# Designing a minibinder against NrdR

The target is the transcriptional regulator NrdR from an unclassified member of the Methanomassiliicoccales, possibly just one domain of it.

Target sequence: MAYNKKFQSRSDKYKPTSNDTTRVPMLNLRRINEFKYDIREALDSKQMDPAVKQTLIASVIAKASRQSIVEAKQYVRESQANGMVTKEVSDSICYLLDRYTKFQSQMV

Starting binder: SDADDRILRELTALLRRLDDSDDSDNEETYIIKVFAIAFLEAIIIRRQGGPDDKKENERKFFSDAARDLIDFLRSILSN

A model of the two together, with the target as the first chain:
Amino acid sequence: MAYNKKFQSRSDKYKPTSNDTTRVPMLNLRRINEFKYDIREALDSKQMDPAVKQTLIASVIAKASRQSIVEAKQYVRESQANGMVTKEVSDSICYLLDRYTKFQSQMV
Amino acid sequence: SDADDRILRELTALLRRLDDSDDSDNEETYIIKVFAIAFLEAIIIRRQGGPDDKKENERKFFSDAARDLIDFLRSILSN
Repeated sequence: MAYNKKFQSRSDKYKPTSNDTTRVPMLNLRRINEFKYDIREALDSKQMDPAVKQTLIASVIAKASRQSIVEAKQYVRESQANGMVTKEVSDSICYLLDRYTKFQSQMV
Repeated sequence: SDADDRILRELTALLRRLDDSDDSDNEETYIIKVFAIAFLEAIIIRRQGGPDDKKENERKFFSDAARDLIDFLRSILSN
């Protein structure tokens, strides 16, 4: 009975059922200073090379504000897989990204 | 290296355009300053020339980040 929805032919195509919404989860730039403070505080409690920490924060902000929260999370998970950040750091950043998400229309 | 020098020049040019433009706010300036530091760290790591390849991921991490940020800044400063 436990069917799997994870590989149900959903990874390759455009979304068919969405009526018109093209809302993309983006970093809420009106709260960028709060986000910078929170993410720095979360990482300051970890043993990280300061240069890695600063670069990670800037890259996350750049991707979440220009591309989407989804790309920013992917970048963080890839950095984890490459051994640049721990799982704890990766989870913390993804949590903060969700907390500061704002959905935006990608129309003209 | 030549690639590192090119990236430094691009960052410097973007900083000058931001300063000449309108000094609107500090988010972009903050990001640029942080990435300049990260790029300098990448150069320092390469110049140490460590014999172990363990730093290959670290070098790529900083190099990719610097490249991505330059593209980001060009996108928001394109006027």

Nothing here is measured in a lab: all structures and binding effects are computational predictions.

## The contact face of helix 2

Q: In binder helix 2, V34 rests against the target's Q54 and A58, while R46 has no steady partner. Would you expect V34→E + R46→W to destabilise the modelled complex?

A: No, it is likely stabilised by a large margin, and this mutant becomes the working design. The binder shifts, E34 forms salt bridges with the target's K36 and R40, and W46 lies against the target's A51. Charge pairing and added nonpolar contact could both help, but their shares cannot be separated.

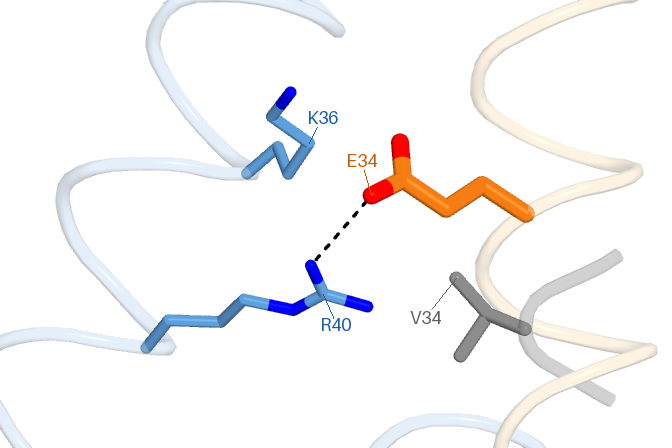
V34→E beside the target's K36 and R40, with the old binder laid onto the new pose (old side chain gray, new orange, target residues blue). Here and below, any dashes link polar atoms that lie close in one sampled model; a bond that most other predictions lack is treated as absent in the text.

Q: E27 hydrogen-bonds to the target's N33, and F35 sits against the target's K36, I57 and I61. True or false: E27→D + F35→V makes a weaker predicted binder.

A: True, much weaker. The pose moves, D27 only grazes the target's L29, and V35 keeps just the target's I61. Both side chains are smaller and may fall short of their old partners.

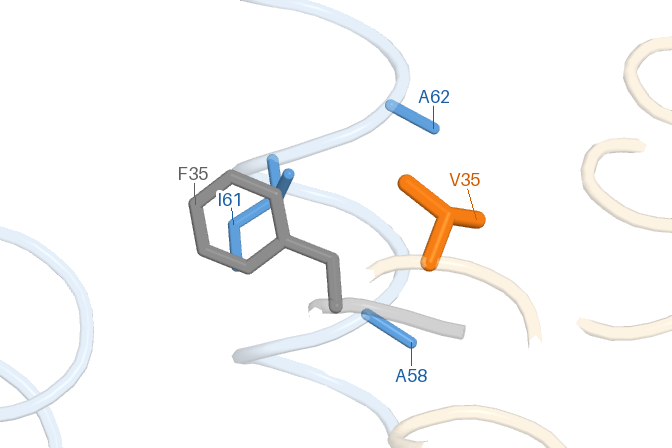
F35→V near the target's A58, I61 and A62, with the old binder laid onto the new pose.

Q: E28 lies against the target's L29 and I32 and hydrogen-bonds to its R30 backbone, while D71 brushes the target's R66. Could you tell me whether E28→Y + D71→Y loses or gains predicted affinity?

A: It loses affinity. Y28 retains only the target's L29, and Y71 finds no lasting partner. The lost hydrogen bond may matter, as may removing negative charge opposite an arginine-bearing surface.

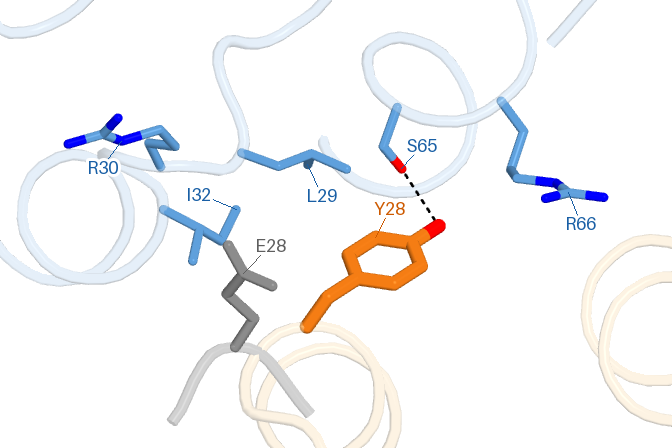
E28→Y among the target's L29, R30, I32, S65 and R66.

## Around the target's T55

Q: E34 pairs with the target's K36 and R40, and F61, in helix 3, nestles among the target's V52, T55, Y75 and M84. Would E34→M + F61→E be a gain or a loss for predicted binding?

A: A large loss, with no reliable placement of the binder. Methionine cannot form salt bridges, and glutamate brings charge to a mostly nonpolar patch, so either could be responsible.

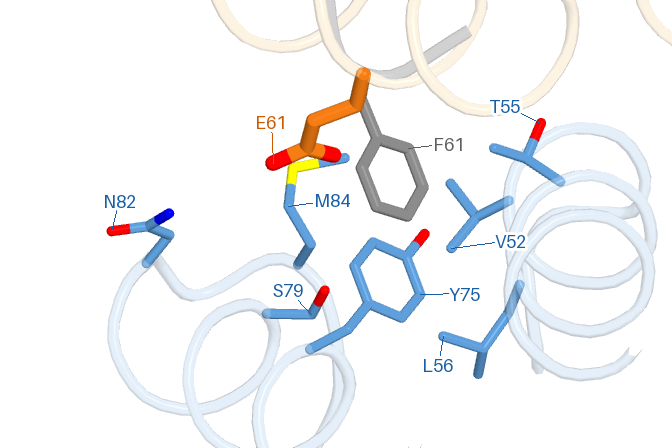
F61→E laid onto the earlier pose, near the target's V52, T55, Y75 and M84.

Q: F39 covers the target's Q54, T55 and A58, and A65 also meets that T55. Would you expect F39→I + A65→I to destabilise the modelled complex?

A: Yes, probably severely, and the binder's position becomes uncertain. Isoleucine may be a poor replacement for a flat ring at 39, too bulky at 65, or both.

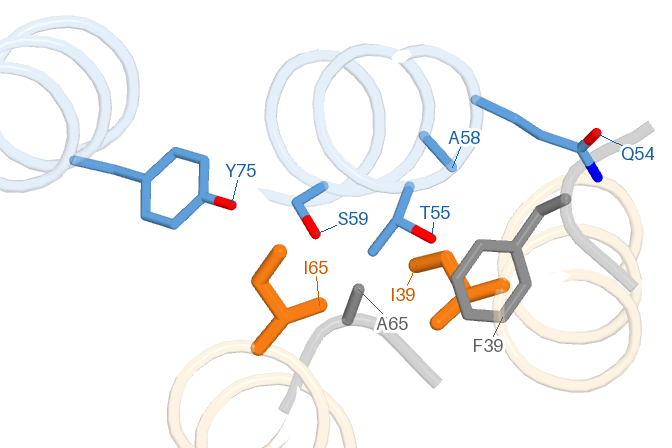
F39→I + A65→I near the target's Q54, T55, A58 and S59.

Q: Next to F39 and its patch on the target's Q54, T55 and A58, the binder's A42 touches the target's A51 and Q54. True or false: F39→N + A42→P weakens predicted binding.

A: True, and greatly. The binder shifts and N39 holds only the target's A58. P42 keeps alanine's partners, but proline lacks the backbone NH that a helix uses. Distortion and lost ring contact are both plausible causes.

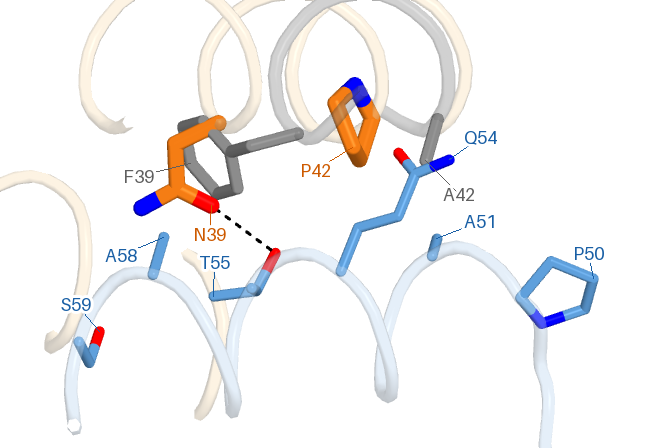
F39→N + A42→P facing the target's A51, Q54, T55 and A58.

## Along helix 2 and the loop beyond

Q: E27 has its hydrogen bond to the target's N33. Can you tell me whether E27→R alone loses or gains predicted affinity against the working design?

A: It loses affinity. R27 merely skims the target's L29 and R30, and neighbouring binder contacts rearrange. The bond to the target's N33 seems to help in this pose.

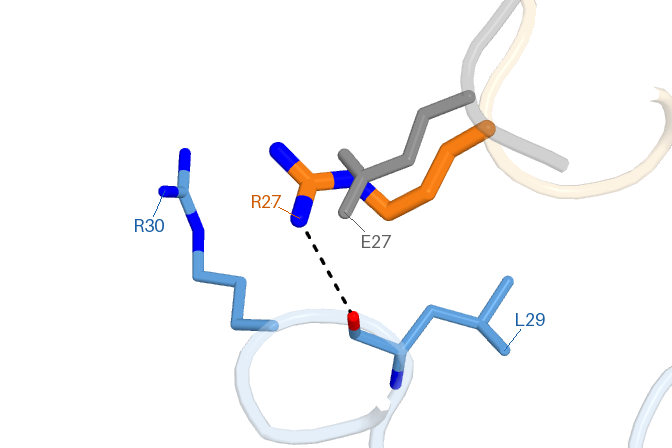
E27→R near the target's L29 and R30, with the old binder laid onto the new pose.

Q: With E27 bonded to the target's N33 and A42 against the target's A51 and Q54, would E27→Y + A42→Y be a predicted gain or loss?

A: A large loss. Y27 makes no steady contact. Y42 additionally reaches the target's P50, but the binder's A38 and F39 leave the target's Q54. The ring may wedge the helix away, on top of the missing hydrogen bond.

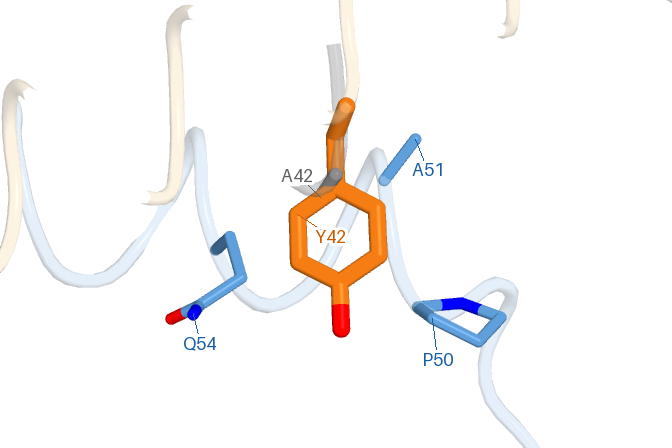
A42→Y beside the target's P50, A51 and Q54.

Q: F35 contacts the target's K36, I57 and I61, and A65 meets the target's T55. Would you expect F35→Q + A65→L to destabilise the modelled complex?

A: Yes, it is likely much less stable, and no dependable pose emerges. Polar glutamine is probably a poor partner for isoleucines, and leucine may crowd the space alanine occupies.

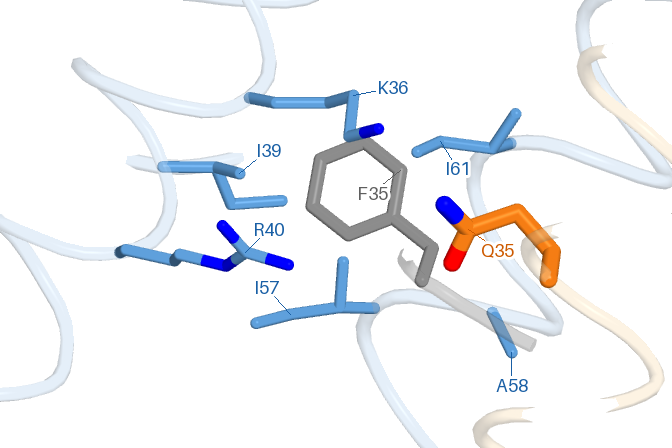
F35→Q near the target's K36, R40, I57 and I61.

Q: G49 sits in a binder loop without steady target contact. True or false: G49→E makes a weaker predicted binder.

A: False; its binding barely shifts. E49 also stays clear of the target, which probably explains the indifference. The working design keeps glycine.

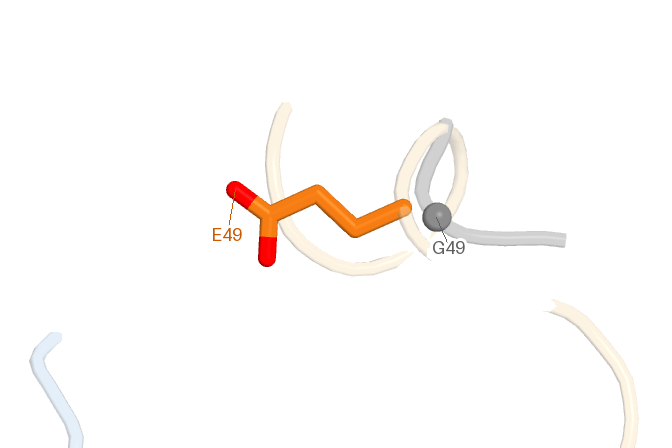
G49→E, with no target residue close enough to draw.

Q: I31 lies against the target's I32, N33 and K36. I'd be glad to know: does I31→W lose or gain predicted affinity?

A: It loses a great deal. W31 keeps the same neighbours, but E34 loses the target's R40 and F39 loses the target's Q54. The larger ring may nudge the helix out of position.

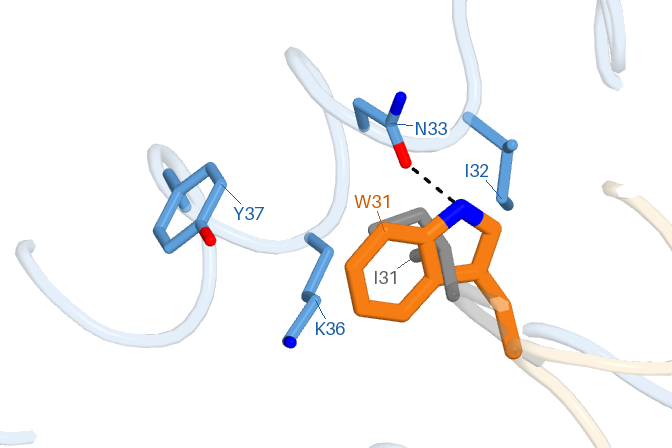
I31→W beside the target's I32, N33, K36 and Y37.

Q: E28 reaches the target's L29, I32 and R30 backbone. Would E28→D be a gain or a loss for predicted binding?

A: A large loss. D28 has no steady partner, and further along, F39 and W46 lose contacts too. The charge is unchanged, so glutamate's extra carbon of reach probably matters.

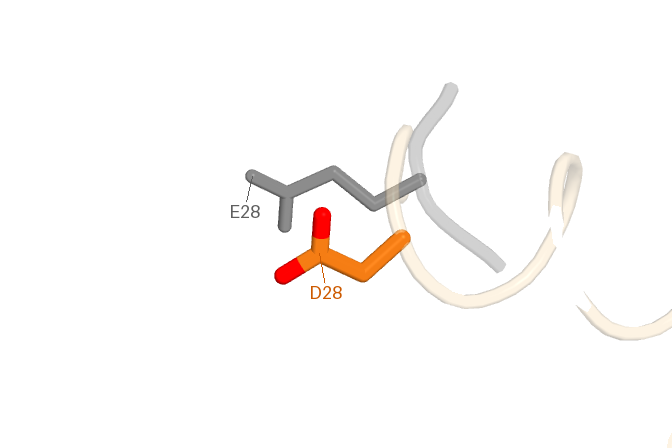
E28→D, with the old binder laid onto the new pose and no target residue near enough to draw.

## Nonpolar contacts across both helices

Q: F35 leans on the target's K36, I57 and I61, and F61 on the target's V52, T55, Y75 and M84. Would you expect F35→A + F61→L to destabilise the modelled complex?

A: Yes, it is likely destabilised. A35 touches the target's A58 instead, and L61 keeps its predecessor's partners except the target's V52. Smaller side chains presumably fill these sites less well.

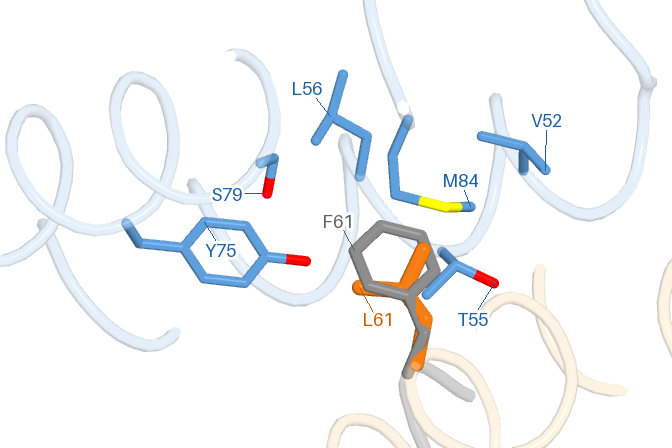
F61→L among the target's V52, T55, Y75 and M84.

Q: I31 meets the target's I32, N33 and K36, and F61 occupies the patch at the target's V52, T55, Y75 and M84. True or false: I31→L + F61→L weakens predicted binding.

A: True, drastically, and the binder cannot be placed with confidence. The previous mutant holds a pose with L61, which casts suspicion on leucine's different branching at 31, though neither substitution is tested alone.

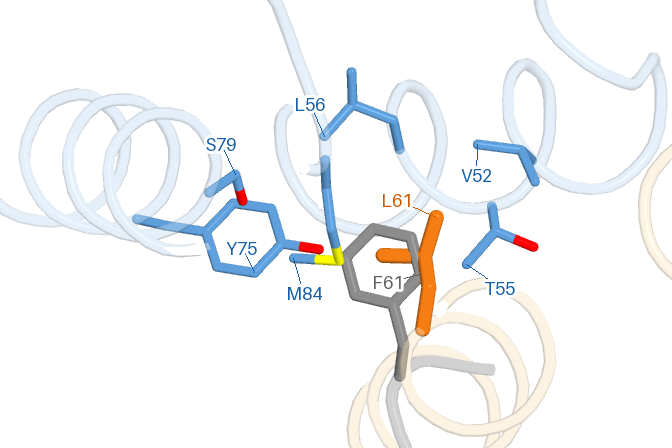
F61→L near the target's V52, T55, L56, Y75 and M84.

## Helix 3 and its neighbours

Q: L69 rests on the target's A58. Could you say whether L69→I loses or gains predicted affinity?

A: It loses heavily. I69 still touches the target's A58, so the local contact doesn't explain this. Several helix 2 contacts disappear, including E34's with the target's R40; perhaps branching close to the backbone disturbs how the binder's helices fit together.

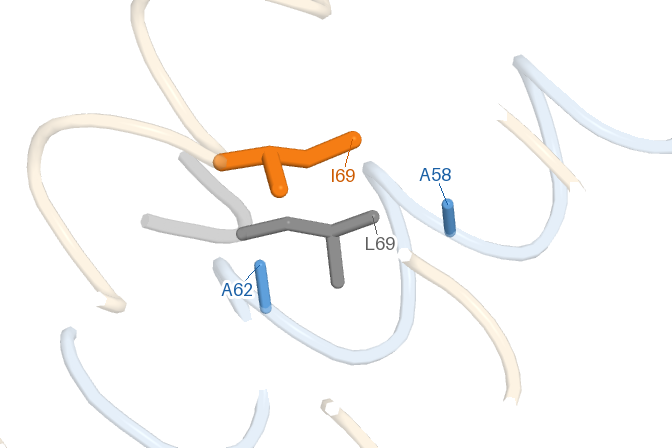
L69→I near the target's A58 and A62.

Q: F72 lies across the target's I61, A62, S65 and R66. Would F72→M be a predicted gain or loss?

A: A gain, and M72 joins the working design. It contacts the target's A62, K63, R66 and Q67. A flexible chain may follow this surface better than a rigid ring. E28 also trades the target's I32 for a salt bridge to its R66, but that happens in weaker mutants too.

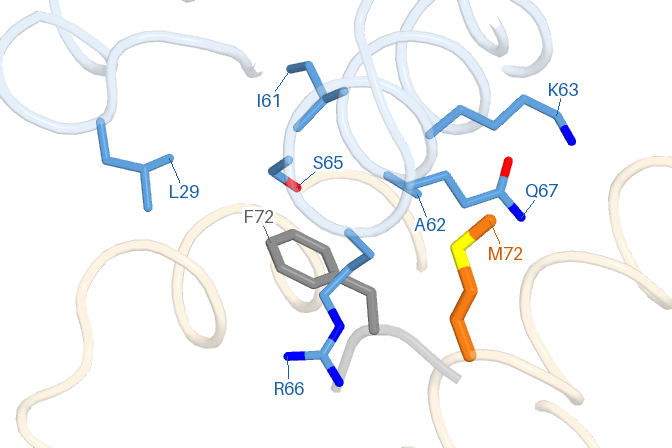
F72→M among the target's A62, K63, R66 and Q67.

Q: E34 pairs with the target's K36 and R40, while A65 now only brushes the target's T55, S59 and Y75. Would you expect E34→D + A65→L to destabilise the modelled complex?

A: Yes, probably by a lot, leaving no trustworthy pose. Aspartate may be too short to pair well, and leucine too large. Every mutant that enlarges A65 fares badly, although each carries another substitution.

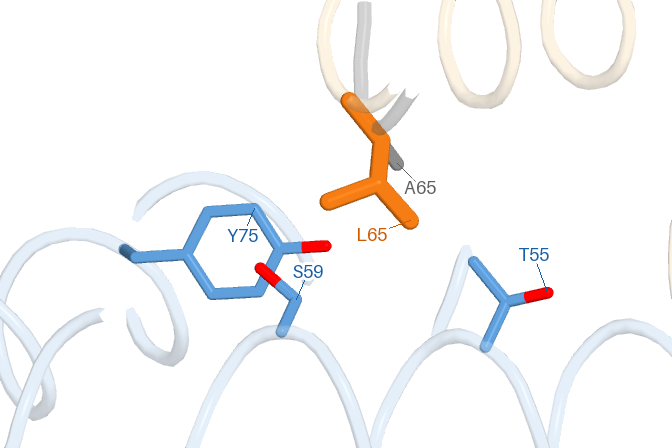
A65→L near the target's T55, S59 and Y75.

Q: N57 touches the target's M84, and F62 sits on the target's A51, V52 and T55. True or false: N57→A + F62→H makes a weaker predicted binder.

A: False, it becomes stronger, and both substitutions enter the working design. A57 has no steady target contact. H62 keeps the ring's partners and adds a hydrogen bond to the target's T55, while D68 gains one to the target's S59. Histidine plausibly suits threonine's mix of methyl and hydroxyl groups, but A57 may contribute too.

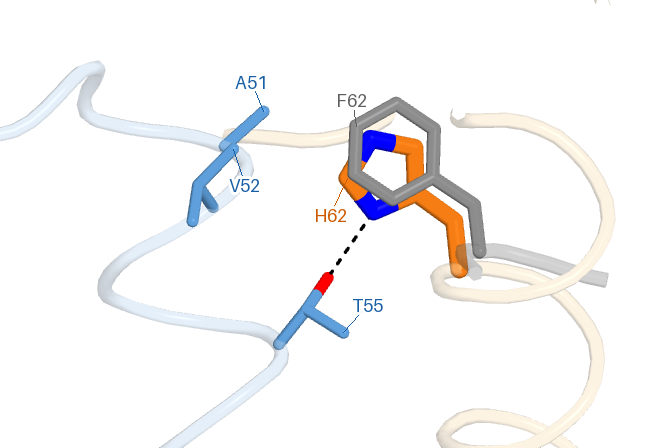
F62→H beside the target's A51, V52 and T55.

Q: E27 now only grazes the target's N33. E58 touches the target's M84 and sits near its like-charged D49. Can you tell me whether E27→R + E58→S loses or gains predicted affinity?

A: Neither, so the working design stands. R27 has no steady partner, and S58 just brushes the target's M84. R27 may cost less now that there is no hydrogen bond to lose, or relief of repulsion at 58 may offset it.

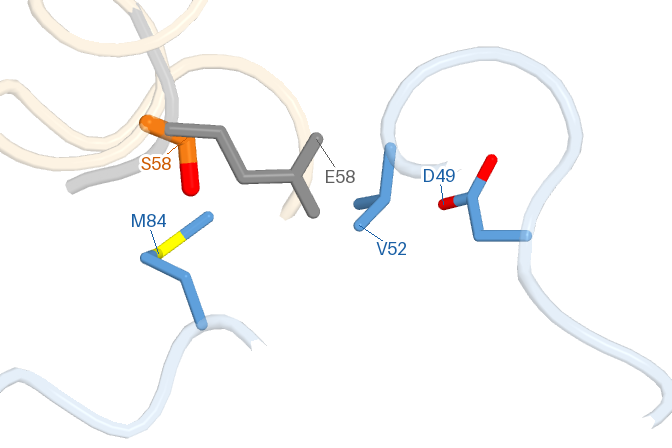
E58→S near the target's D49, V52 and M84.

## What the predictions favor

The best design carries V34→E + R46→W + N57→A + F62→H + F72→M. It is predicted to bind far better than the starting binder, with a confidently modelled interface.

Final binder: SDADDRILRELTALLRRLDDSDDSDNEETYIIKEFAIAFLEAIIIWRQGGPDDKKEAERKFHSDAARDLIDMLRSILSN

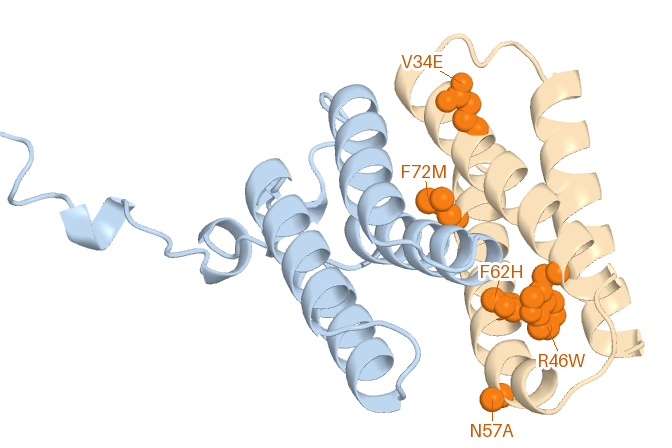
The whole final complex, with the target pale blue, the binder pale orange and the changed side chains as orange spheres.

On binder helix 2, the predictions favor glutamate at 28, long enough to reach the target's L29 and I32, isoleucine at 31, and glutamate at 34 opposite the target's K36. They favor phenylalanine at 35 against the target's I57 and I61, and at 39 over its Q54, T55 and A58. A small A42 and a broad W46 complete this face.

On helix 3, they favor F61 in the target's V52, Y75 and M84 patch, with a hydrogen-bonding H62 and a small A65 beside the target's T55. D68 pairs with the target's K63, L69 rests on its A58, and flexible M72 lies along its A62 and R66.

The clearest things to avoid, each predicted to hurt on its own, are shortening E28, enlarging I31 to tryptophan and swapping L69 for isoleucine. Paired substitutions argue, less firmly, against losing the rings at 35, 39 and 61, replacing E34, putting proline at 42, or adding bulk at 42 or 65. Loop position 49 tolerates glutamate, while the cost of changing E27 seems to depend on the surrounding design.